# Editing a minibinder against a Rhizobium HEPN domain protein

The starting design was a 66-residue minibinder with three helices, set against a helical surface of an Apea-like HEPN domain-containing protein from Rhizobium.

Starting binder: MSKKEKKKLKNILLGLIRLVFPKGSPSRKYLAKRFGFKSVKEFDKELDKALIDFRKEFKELYEEYL

Target, possibly one domain of the full protein: MTRDDAVDAILDATIGLEVLLGDQENQALSYKLRLRAGALARLSGTRKPADVVASVKKIYEVRSAIVHGLKTKKPKKRLLEPEAEPFAAERAAAADMLRFAIDLLLEHPVYLDPLKIDADLLIEPAVPEGQGG

In silico complex, binder last:
């Protein structure tokens, strides 16, 4: 995979997450994405919310590093180091996280509105029936 | 959400599906059914078109990064 492919893959995935889980307020976007993805993880029951939160945090840190490097025109060696892409695992994790989010939002289309995620799943969750634990 | 925003988000979802769900995968077959397409072939064509639209929609962000 070339450098251009790696940049595109990470940008595509992170822009996708921002579009699906972000809102019109860009403040604390990384934090919002983490909480909302964690809420979807809890809703799904298929992933630990804490693992999803940590994954989104790391994905966004990687994207920020790439974007910052491109805008500052940092040495190419830093972006290409090592010849194995320095963010290969994070790029794969970003694509996986985006797939997860897409699956959950298709199953629960009301949450294509991220403020609904906040309201229903974080702020005033419905009283769960039959919730294990 | 407005009707225009829902249509935009659906098209964005299709573009993102094109990016992260491999062609020929079981997930694509499943998603084609969920989006109401008669065939995976028709779905794949719509996904290709949606990815082009996605890249146009966010062209300014991509150009800032390049």
């Amino acid at each position: 995979m070339t450098r251009d492919d790696a940049v595109d893959a990470i940008l595509d995935a992170t822009i996708g997450l921002e579009v699906l889980l972000g809102d019109q307020e860009n403040q604390a976007l990384s934090y919002k994405l983490r909480l909302r993805a964690g809420a979807l993880a809890r809703l799904s029951g298929t992933r630990k919310p804490a693992d999803v939160v940590a994954s989104v945090k790391k994905i966004y840190e990687v994207r920020s590093a790439i974007v910052h490097g491109l805008k500052t025109k940092k040495p190419k060696k830093r972006l290409l180091e090592p010849e194995a892409e320095p963010f290969a695992a994070e790029r794969a994790a970003a694509a996986d996280m985006l797939r997860f989010a897409i699956d959950l939002l298709l199953e629960h289309p009301v949450y294509l509105d991220p403020l609904k995620i906040d309201a229903d799943l974080l702020i005033e969750p419905a009283v769960p029936e039959g919730q294990g634990g | 959400m407005s009707k225009k925003e829902k249509k935009k988000l659906k098209n964005i979802l299709l573009g993102l599906i094109r990016l992260v769900f491999p062609k020929g995968s079981p997930s694509r077959k499943y998603l084609a059914k969920r989006f109401g397409f008669k065939s995976v072939k028709e779905f794949d064509k719509e996904l290709d078109k949606a990815l082009i639209d996605f890249r146009k929609e966010f062209k300014e962000l991509y150009e800032e990064y390049l």

All structures and binding effects described here were computed rather than measured.

The binder's first helix supplied a row of hydrophobic side chains. Ile12 met target Val19, Leu13 met target Leu20, Ile102 and Leu112, and Leu16 covered target Gly16, Leu20 and Leu98. Binder Leu19 lay against target Asp12, while Val20 nestled among target Ala95, Leu98 and Arg99. In the binder's following loop, Phe21 rested on target Arg99 and Ile102.

From the second helix, binder Arg34 and Phe35 reached target Leu106. The third helix gathered Phe54, Phe58, Leu61 and Tyr62 around target Ile15, and placed Tyr65 against target Leu11, Arg63 and Val67. Target Asp12 formed a salt bridge with binder Arg55 and a hydrogen bond with binder Tyr62.

Each step edited the parent sequence, meaning the best binder found up to that point.

## Step 1: Val20 to Ile and Phe58 to Ala

Predicted binding by the variant with Val20 to Ile and Phe58 to Ala trailed far behind that of the parent sequence. Val20 had fitted against target Ala95, Leu98 and Arg99, and Phe58 had covered target Ile15 and Val19. The variant could not be placed reliably. Crowding by isoleucine or loss of the aromatic ring could have been responsible.

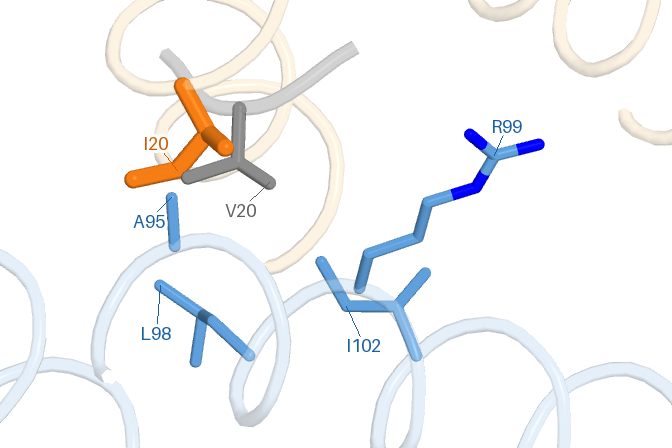
Binder Val20 to Ile near target Ala95, Leu98 and Arg99, with the old side chain gray, the new one orange and target residues blue. Only one of the repeated predictions is pictured each time, with dashes for its possible hydrogen bonds; only those that persist from model to model count as bonds in the text.

## Step 2: Phe21 to Leu and Phe58 to Tyr

Phe21 to Leu with Phe58 to Tyr was predicted to be strongly affinity-reducing. Phe21 had leaned on target Arg99 and Ile102, and Phe58 on target Ile15 and Val19. Leucine gave up a flat ring and tyrosine added a polar hydroxyl, but no trustworthy bound structure emerged to show which mattered.

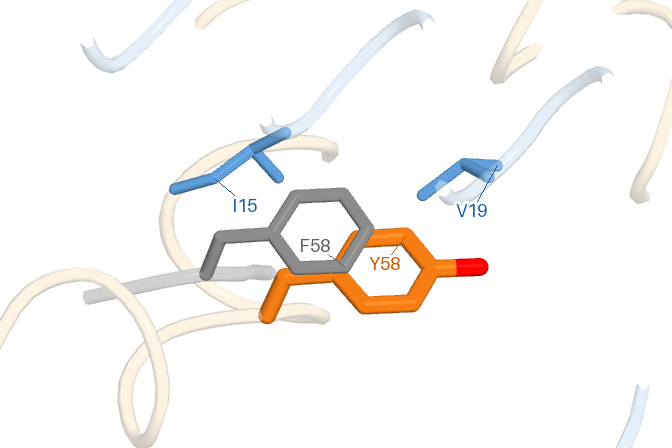
Binder Phe58 to Tyr beside target Ile15 and Val19.

## Step 3: Leu19 to Asn and Phe35 to Leu

Given Leu19 to Asn and Phe35 to Leu, the variant was expected to fall far short of the parent sequence in binding. Leu19 had touched target Asp12, and Phe35 target Leu106. Both replacements offered less nonpolar surface, a possible cause, although the variant's position on the target was too uncertain to assign new contacts.

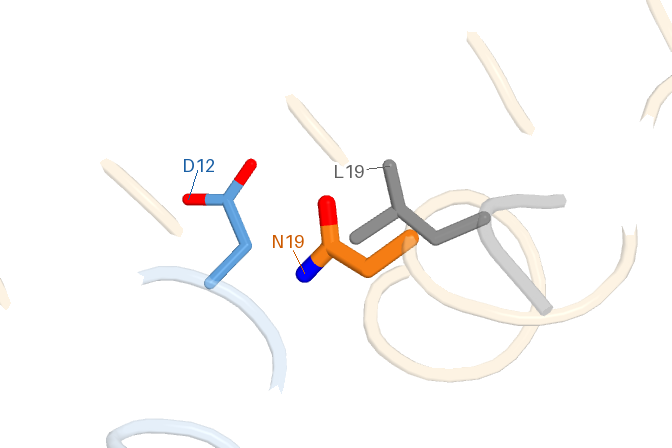
Binder Leu19 to Asn beside target Asp12.

## Step 4: Leu16 to Val

The Leu16 to Val variant was predicted to bind worse. Valine kept target Gly16 and Leu20 but exchanged target Leu98 for Val19. Elsewhere, the binder lost hydrogen bonds to target Arg99 and Leu106 and gained polar contacts with target Asp103 and Glu18. A shorter side chain that branched next to the backbone probably fitted this site less well.

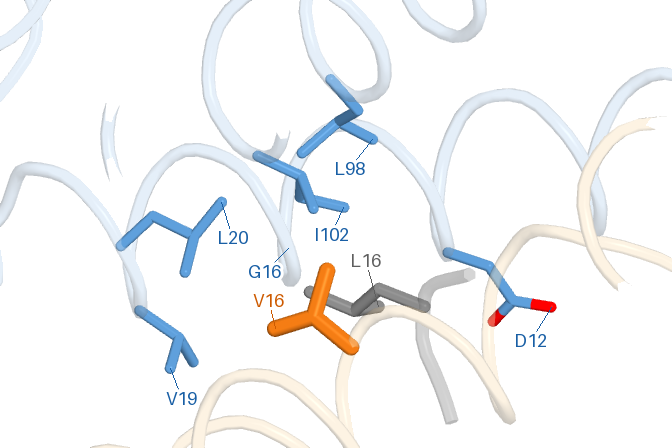
Binder Leu16 to Val among target Gly16, Val19, Leu20 and Leu98.

## Step 5: Leu9 to Ile and Arg55 to Asn

With Leu9 to Ile and Arg55 to Asn, modelled binding lagged far behind that of the parent sequence. Position 9, in the first helix, lost a faint contact with target Leu112. Neutral Asn55 gave up the salt bridge to target Asp12 and only grazed target Arg3, while binder Leu16 lost target Leu98. The missing charge pair seemed the likelier cause, but it was not tested alone.

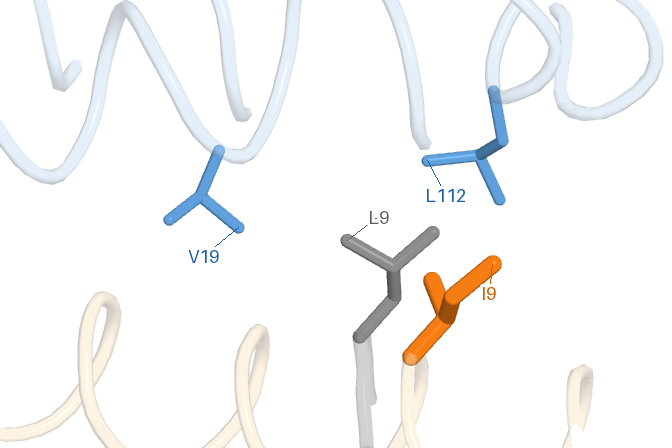
Binder Leu9 to Ile with target Val19 and Leu112.

## Step 6: Phe21 to Gly and Phe58 to Met

The prediction marked Phe21 to Gly with Phe58 to Met as sharply affinity-reducing. The edits removed the rings that had covered target Arg99 and Ile102 and target Ile15 and Val19, respectively, and no dependable binding arrangement remained. Glycine may have loosened the loop, and flexible methionine may have been a poor substitute for a rigid ring.

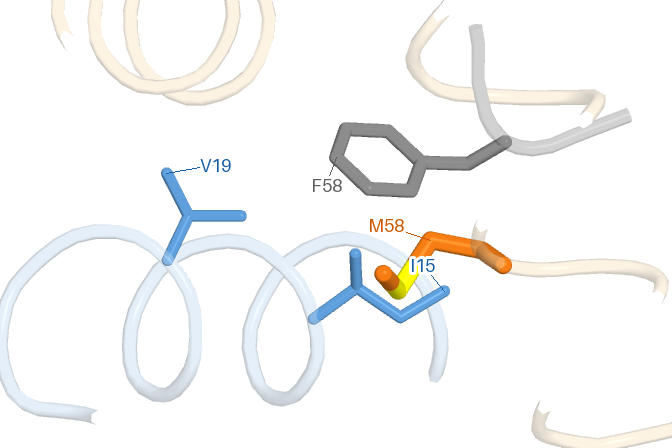
Binder Phe58 to Met beside target Ile15 and Val19.

## Step 7: Phe21 to Asp and Glu64 to Asp

Given Phe21 to Asp and Glu64 to Asp, binding was expected to fall short of the parent sequence's. Asp21 lost target Ile102 and merely brushed target Arg99, forming no salt bridge despite their opposite charges. In the third helix, Asp64 lost a marginal contact with target Lys71. The lost ring plausibly mattered more.

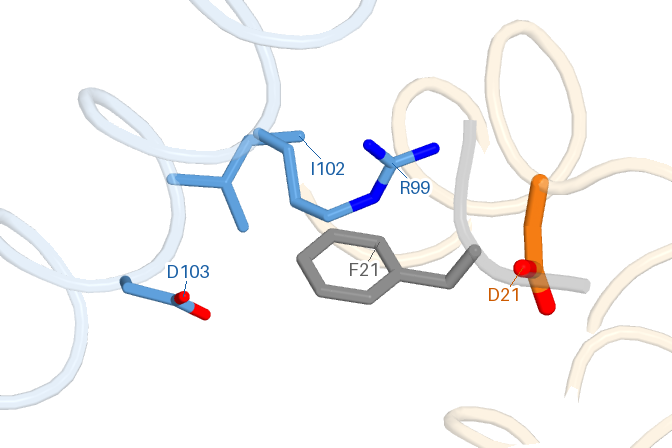
Binder Phe21 to Asp near target Arg99, Ile102 and Asp103.

## Step 8: Tyr30 to Arg

The Tyr30 to Arg variant was predicted to bind the target better. Tyr30, in the second helix, had made no consistent contact, whereas arginine formed a salt bridge with target Asp103. Its long, positively charged side chain apparently recruited an acidic residue bordering the hydrophobic patch. Arg30 was carried into the parent sequence.

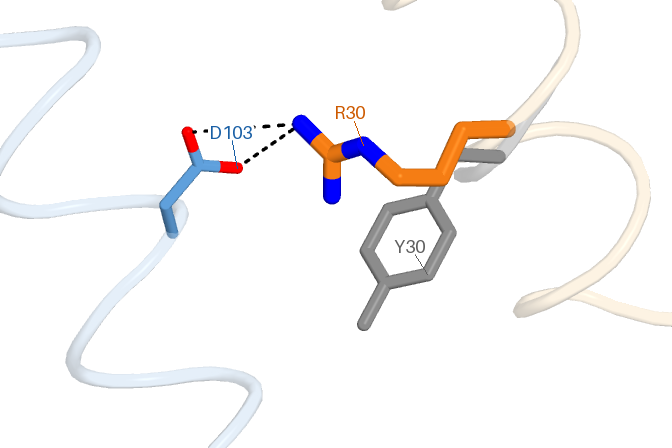
Binder Tyr30 to Arg with target Asp103.

## Step 9: Tyr65 to Gln and Leu66 to Gln

Computed binding with Tyr65 to Gln and Leu66 to Gln surpassed that of the parent sequence. In that parent, Tyr65 had hydrogen-bonded to target Arg63 and touched target Val67, while the terminal Leu66 met target Leu70. Gln65 instead lay against target Leu11, Gln66 had no lasting partner, and binder Leu16 gained target Ile102. These contacts did not clearly explain the gain or single out either edit. Both were kept.

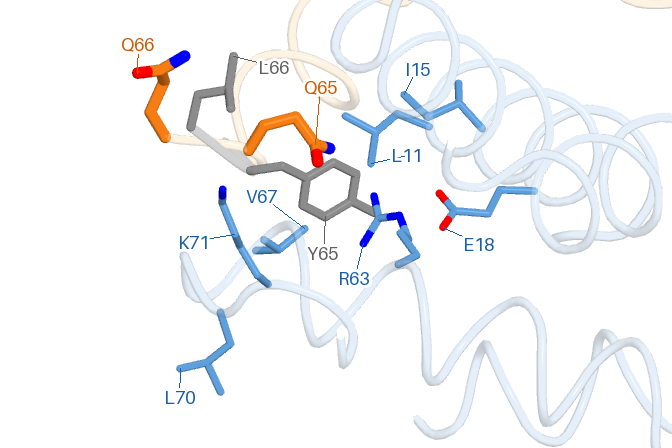
Binder Tyr65 to Gln and Leu66 to Gln near target Leu11, Arg63, Val67 and Leu70.

## Step 10: Val20 to Leu

Val20 to Leu was computed to be severely affinity-reducing. Valine had sat against target Ala95, Leu98 and Arg99, with a backbone hydrogen bond to that arginine, but the leucine variant found no convincing placement. Since both side chains are hydrophobic, this single edit suggested that the site was sensitive to size and shape.

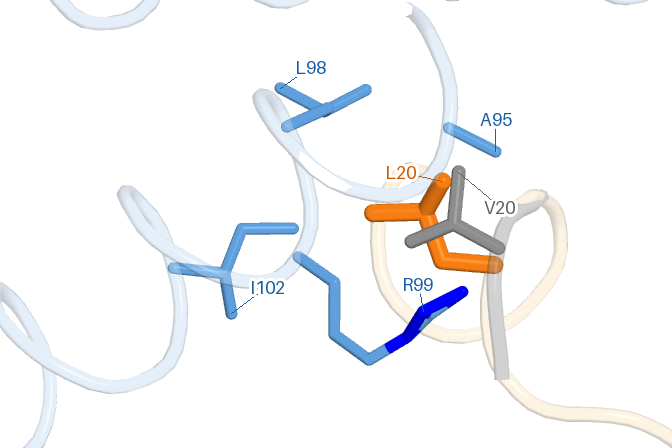
Binder Val20 to Leu among target Ala95, Leu98, Arg99 and Ile102.

## Step 11: Val20 to Gln and Gln65 to Phe

With Val20 to Gln and Gln65 to Phe, the variant was expected to bind far less well than the parent sequence. Gln20 retained valine's contacts, and Phe65 traded target Leu11 for Val67. Binder Phe54 lost target Ile15, and binder Arg55 lost its salt bridge to target Asp12. Either a polar amide in a largely nonpolar site or a disturbed third helix could have contributed.

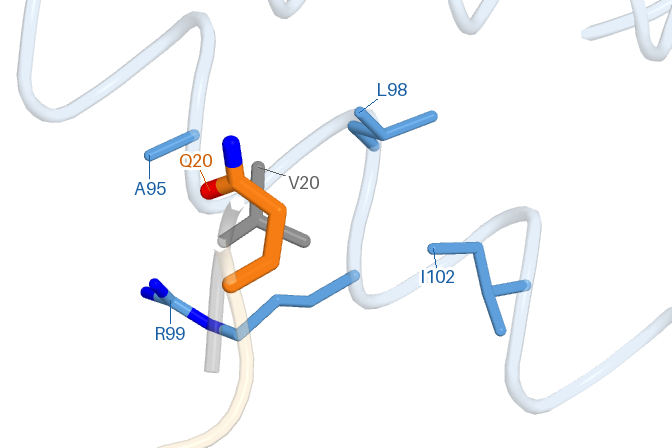
Binder Val20 to Gln near target Ala95, Leu98 and Arg99.

## Step 12: Leu13 to Phe

The Leu13 to Phe variant bound better in the prediction. In the parent sequence of this step, Leu13 had reached only target Leu112. Phenylalanine kept that contact and added target Leu20, Ile102, Leu105 and Leu106, so its broad ring probably filled a hydrophobic hollow more completely. Phe13 was carried forward.

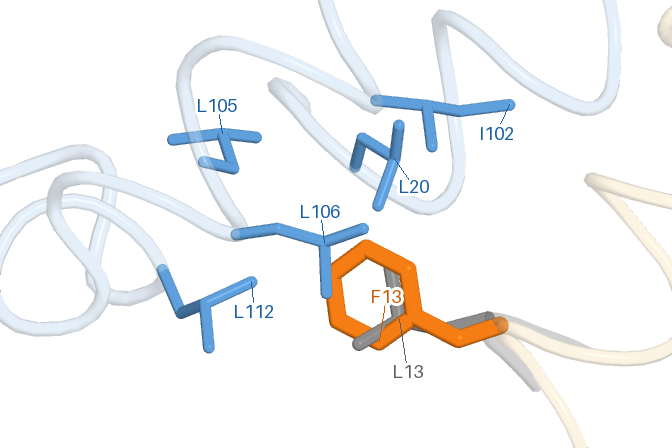
Binder Leu13 to Phe among target Leu20, Ile102, Leu105, Leu106 and Leu112.

## Step 13: Leu16 to Asp

Predicted binding by the Leu16 to Asp variant trailed that of the parent sequence by a wide margin. Leucine had covered target Gly16, Leu20 and Ile102, and the variant yielded no reliable complex. Burying a carboxylate there would strip away its water without supplying a compensating charge, a likely reason for the loss.

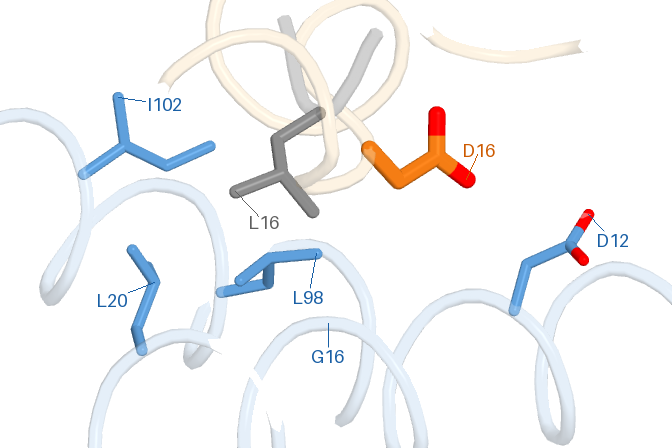
Binder Leu16 to Asp, overlaid on the parent's pose, near target Gly16, Leu20 and Ile102.

## Step 14: Leu9 to Ala and Phe21 to Trp

Leu9 to Ala with Phe21 to Trp was predicted to be roughly affinity-neutral. Ala9 kept only a trace of leucine's contact with target Leu112. Trp21 preserved the contacts with target Arg99 and Ile102 and added target Asp103, while binder Phe13 lost target Leu20. A larger aromatic seemed tolerable, though opposing effects might have cancelled. Neither edit was kept.

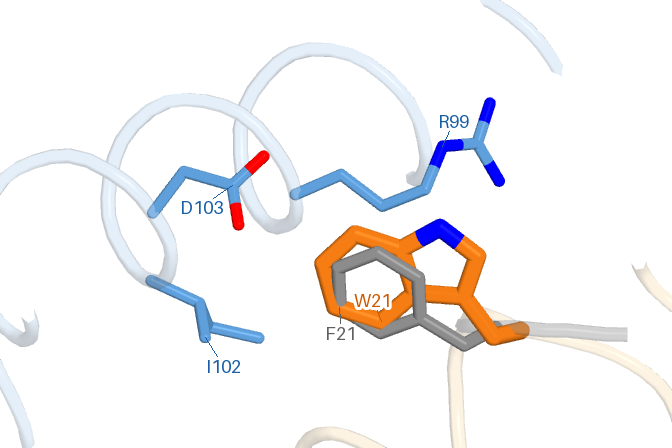
Binder Phe21 to Trp near target Arg99, Ile102 and Asp103.

## Step 15: Phe21 to Ile

Given Phe21 to Ile, the variant was expected to fall far below the parent sequence in binding. Isoleucine still met target Arg99 but no longer reached target Ile102, and the salt bridge from binder Arg30 to target Asp103 disappeared. Alongside the tryptophan result, this suggested that the loop needed a broad aromatic face more than hydrophobicity alone.

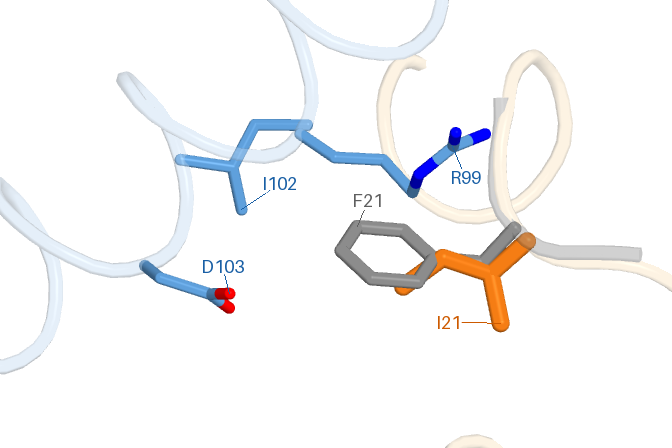
Binder Phe21 to Ile near target Arg99, Ile102 and Asp103.

## Step 16: Leu9 to Ile and Leu19 to Met

The variant with Leu9 to Ile and Leu19 to Met was predicted to bind better. Ile9 touched target Leu112 more lightly than leucine had, Met19 maintained the contact with target Asp12, and binder Gln65 gained a hydrogen bond to target Arg63. Methionine's flexibility may have eased the fit, but the local contacts offered no clear explanation, and neither edit was isolated. Both entered the parent sequence.

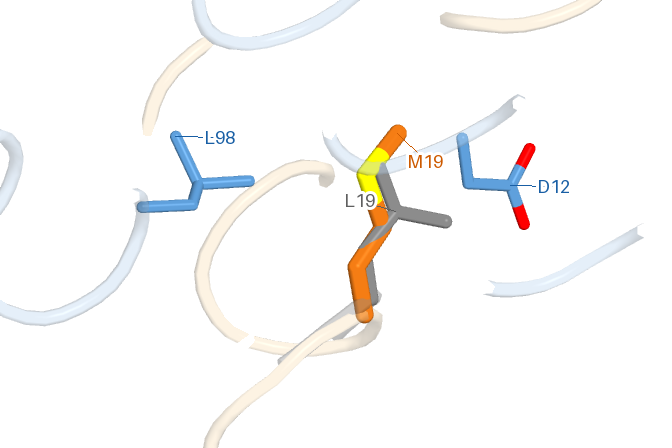
Binder Leu19 to Met with target Asp12 and Leu98.

## Step 17: Val20 to Met

Modelled binding by the Val20 to Met variant trailed that of the parent sequence. Methionine kept target Ala95, Leu98 and the backbone hydrogen bond to target Arg99, and extended to target Asp12, Ala13 and Ile102. However, it no longer lay against that arginine, and binder Leu16 lost target Gly16. The extra bulk may have nudged the first helix out of its seat.

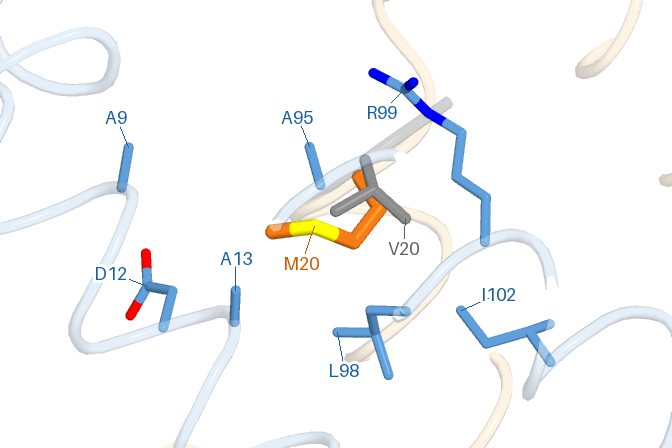
Binder Val20 to Met among target Asp12, Ala13, Ala95, Leu98, Arg99 and Ile102.

## Step 18: Phe35 to Tyr and Tyr62 to Ile

Phe35 to Tyr with Tyr62 to Ile was computed to be strongly affinity-reducing. Tyr35 only skimmed target Leu106, on which phenylalanine had rested. Ile62 kept target Ile15 but lost both the packing and the hydrogen bond with target Asp12, and binder Leu16 lost target Gly16. Adding a hydroxyl beside a leucine and removing one beside an aspartate could each have been costly.

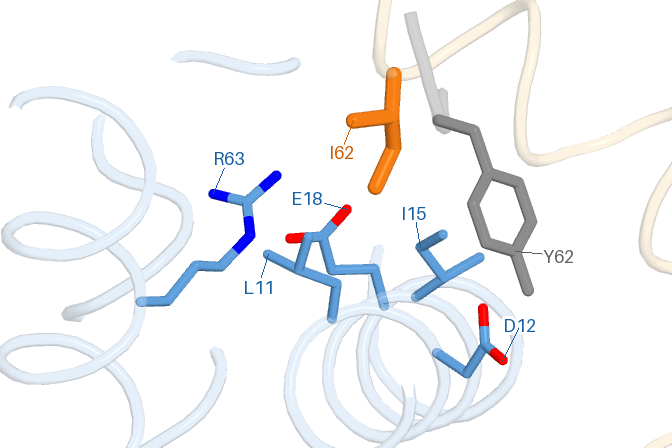
Binder Tyr62 to Ile near target Leu11, Asp12 and Ile15.

## Step 19: Leu16 to Ile

Given Leu16 to Ile, the variant was expected to fall far short of the parent sequence in binding. Isoleucine retained target Gly16, Leu20 and Ile102 and added target Leu98, while binder Ile12 gained target Val19. However, binder Arg30 lost its salt bridge to target Asp103. As with valine, branching next to the backbone may have altered the helix's fit, although the local contacts did not account for so large a loss.

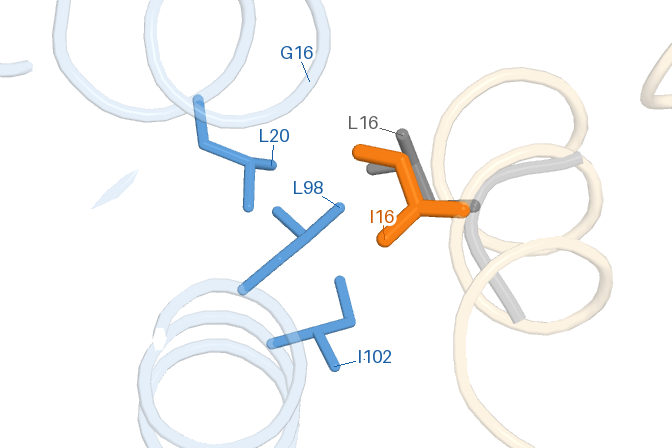
Binder Leu16 to Ile among target Gly16, Leu20, Leu98 and Ile102.

## The final design and what the target wants

The best design came from step 16 and was predicted to bind far better than the start, with a confidently modelled interface. It carried Leu9 to Ile, Leu13 to Phe, Leu19 to Met, Tyr30 to Arg, Tyr65 to Gln and Leu66 to Gln.

Final binder: MSKKEKKKIKNIFLGLIRMVFPKGSPSRKRLAKRFGFKSVKEFDKELDKALIDFRKEFKELYEEQQ

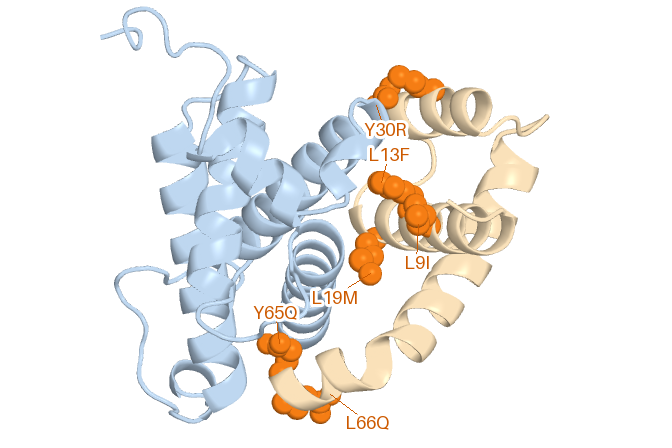
The final complex, with the target pale blue, the binder pale orange and side chains that differ from the start as orange spheres.

The predictions favored a closely fitted hydrophobic centre on the binder: phenylalanine at 13 for the hollow around target Ile102 and Leu105, leucine at 16 over target Gly16, compact valine at 20 beside target Ala95, and an aromatic ring at 21 against target Arg99 and Ile102. Around that centre, they favored partners for the target's acidic residues, with binder Arg30 for target Asp103 and, on evidence from paired edits, binder Arg55 and Tyr62 for target Asp12.

Paired edits also supported keeping binder Phe35 against target Leu106 and binder Phe58 against target Val19. The binder's Ile9 and Met19 were favored as a pair, as were its terminal glutamines.

The predictions disfavored aspartate or branching next to the backbone at binder position 16, larger side chains at 20, and loss of the ring at 21. At positions 16 and 20, even hydrophobic replacements that reached more of the target lowered predicted binding, so the exact shape of the side chain appeared to matter more than its reach.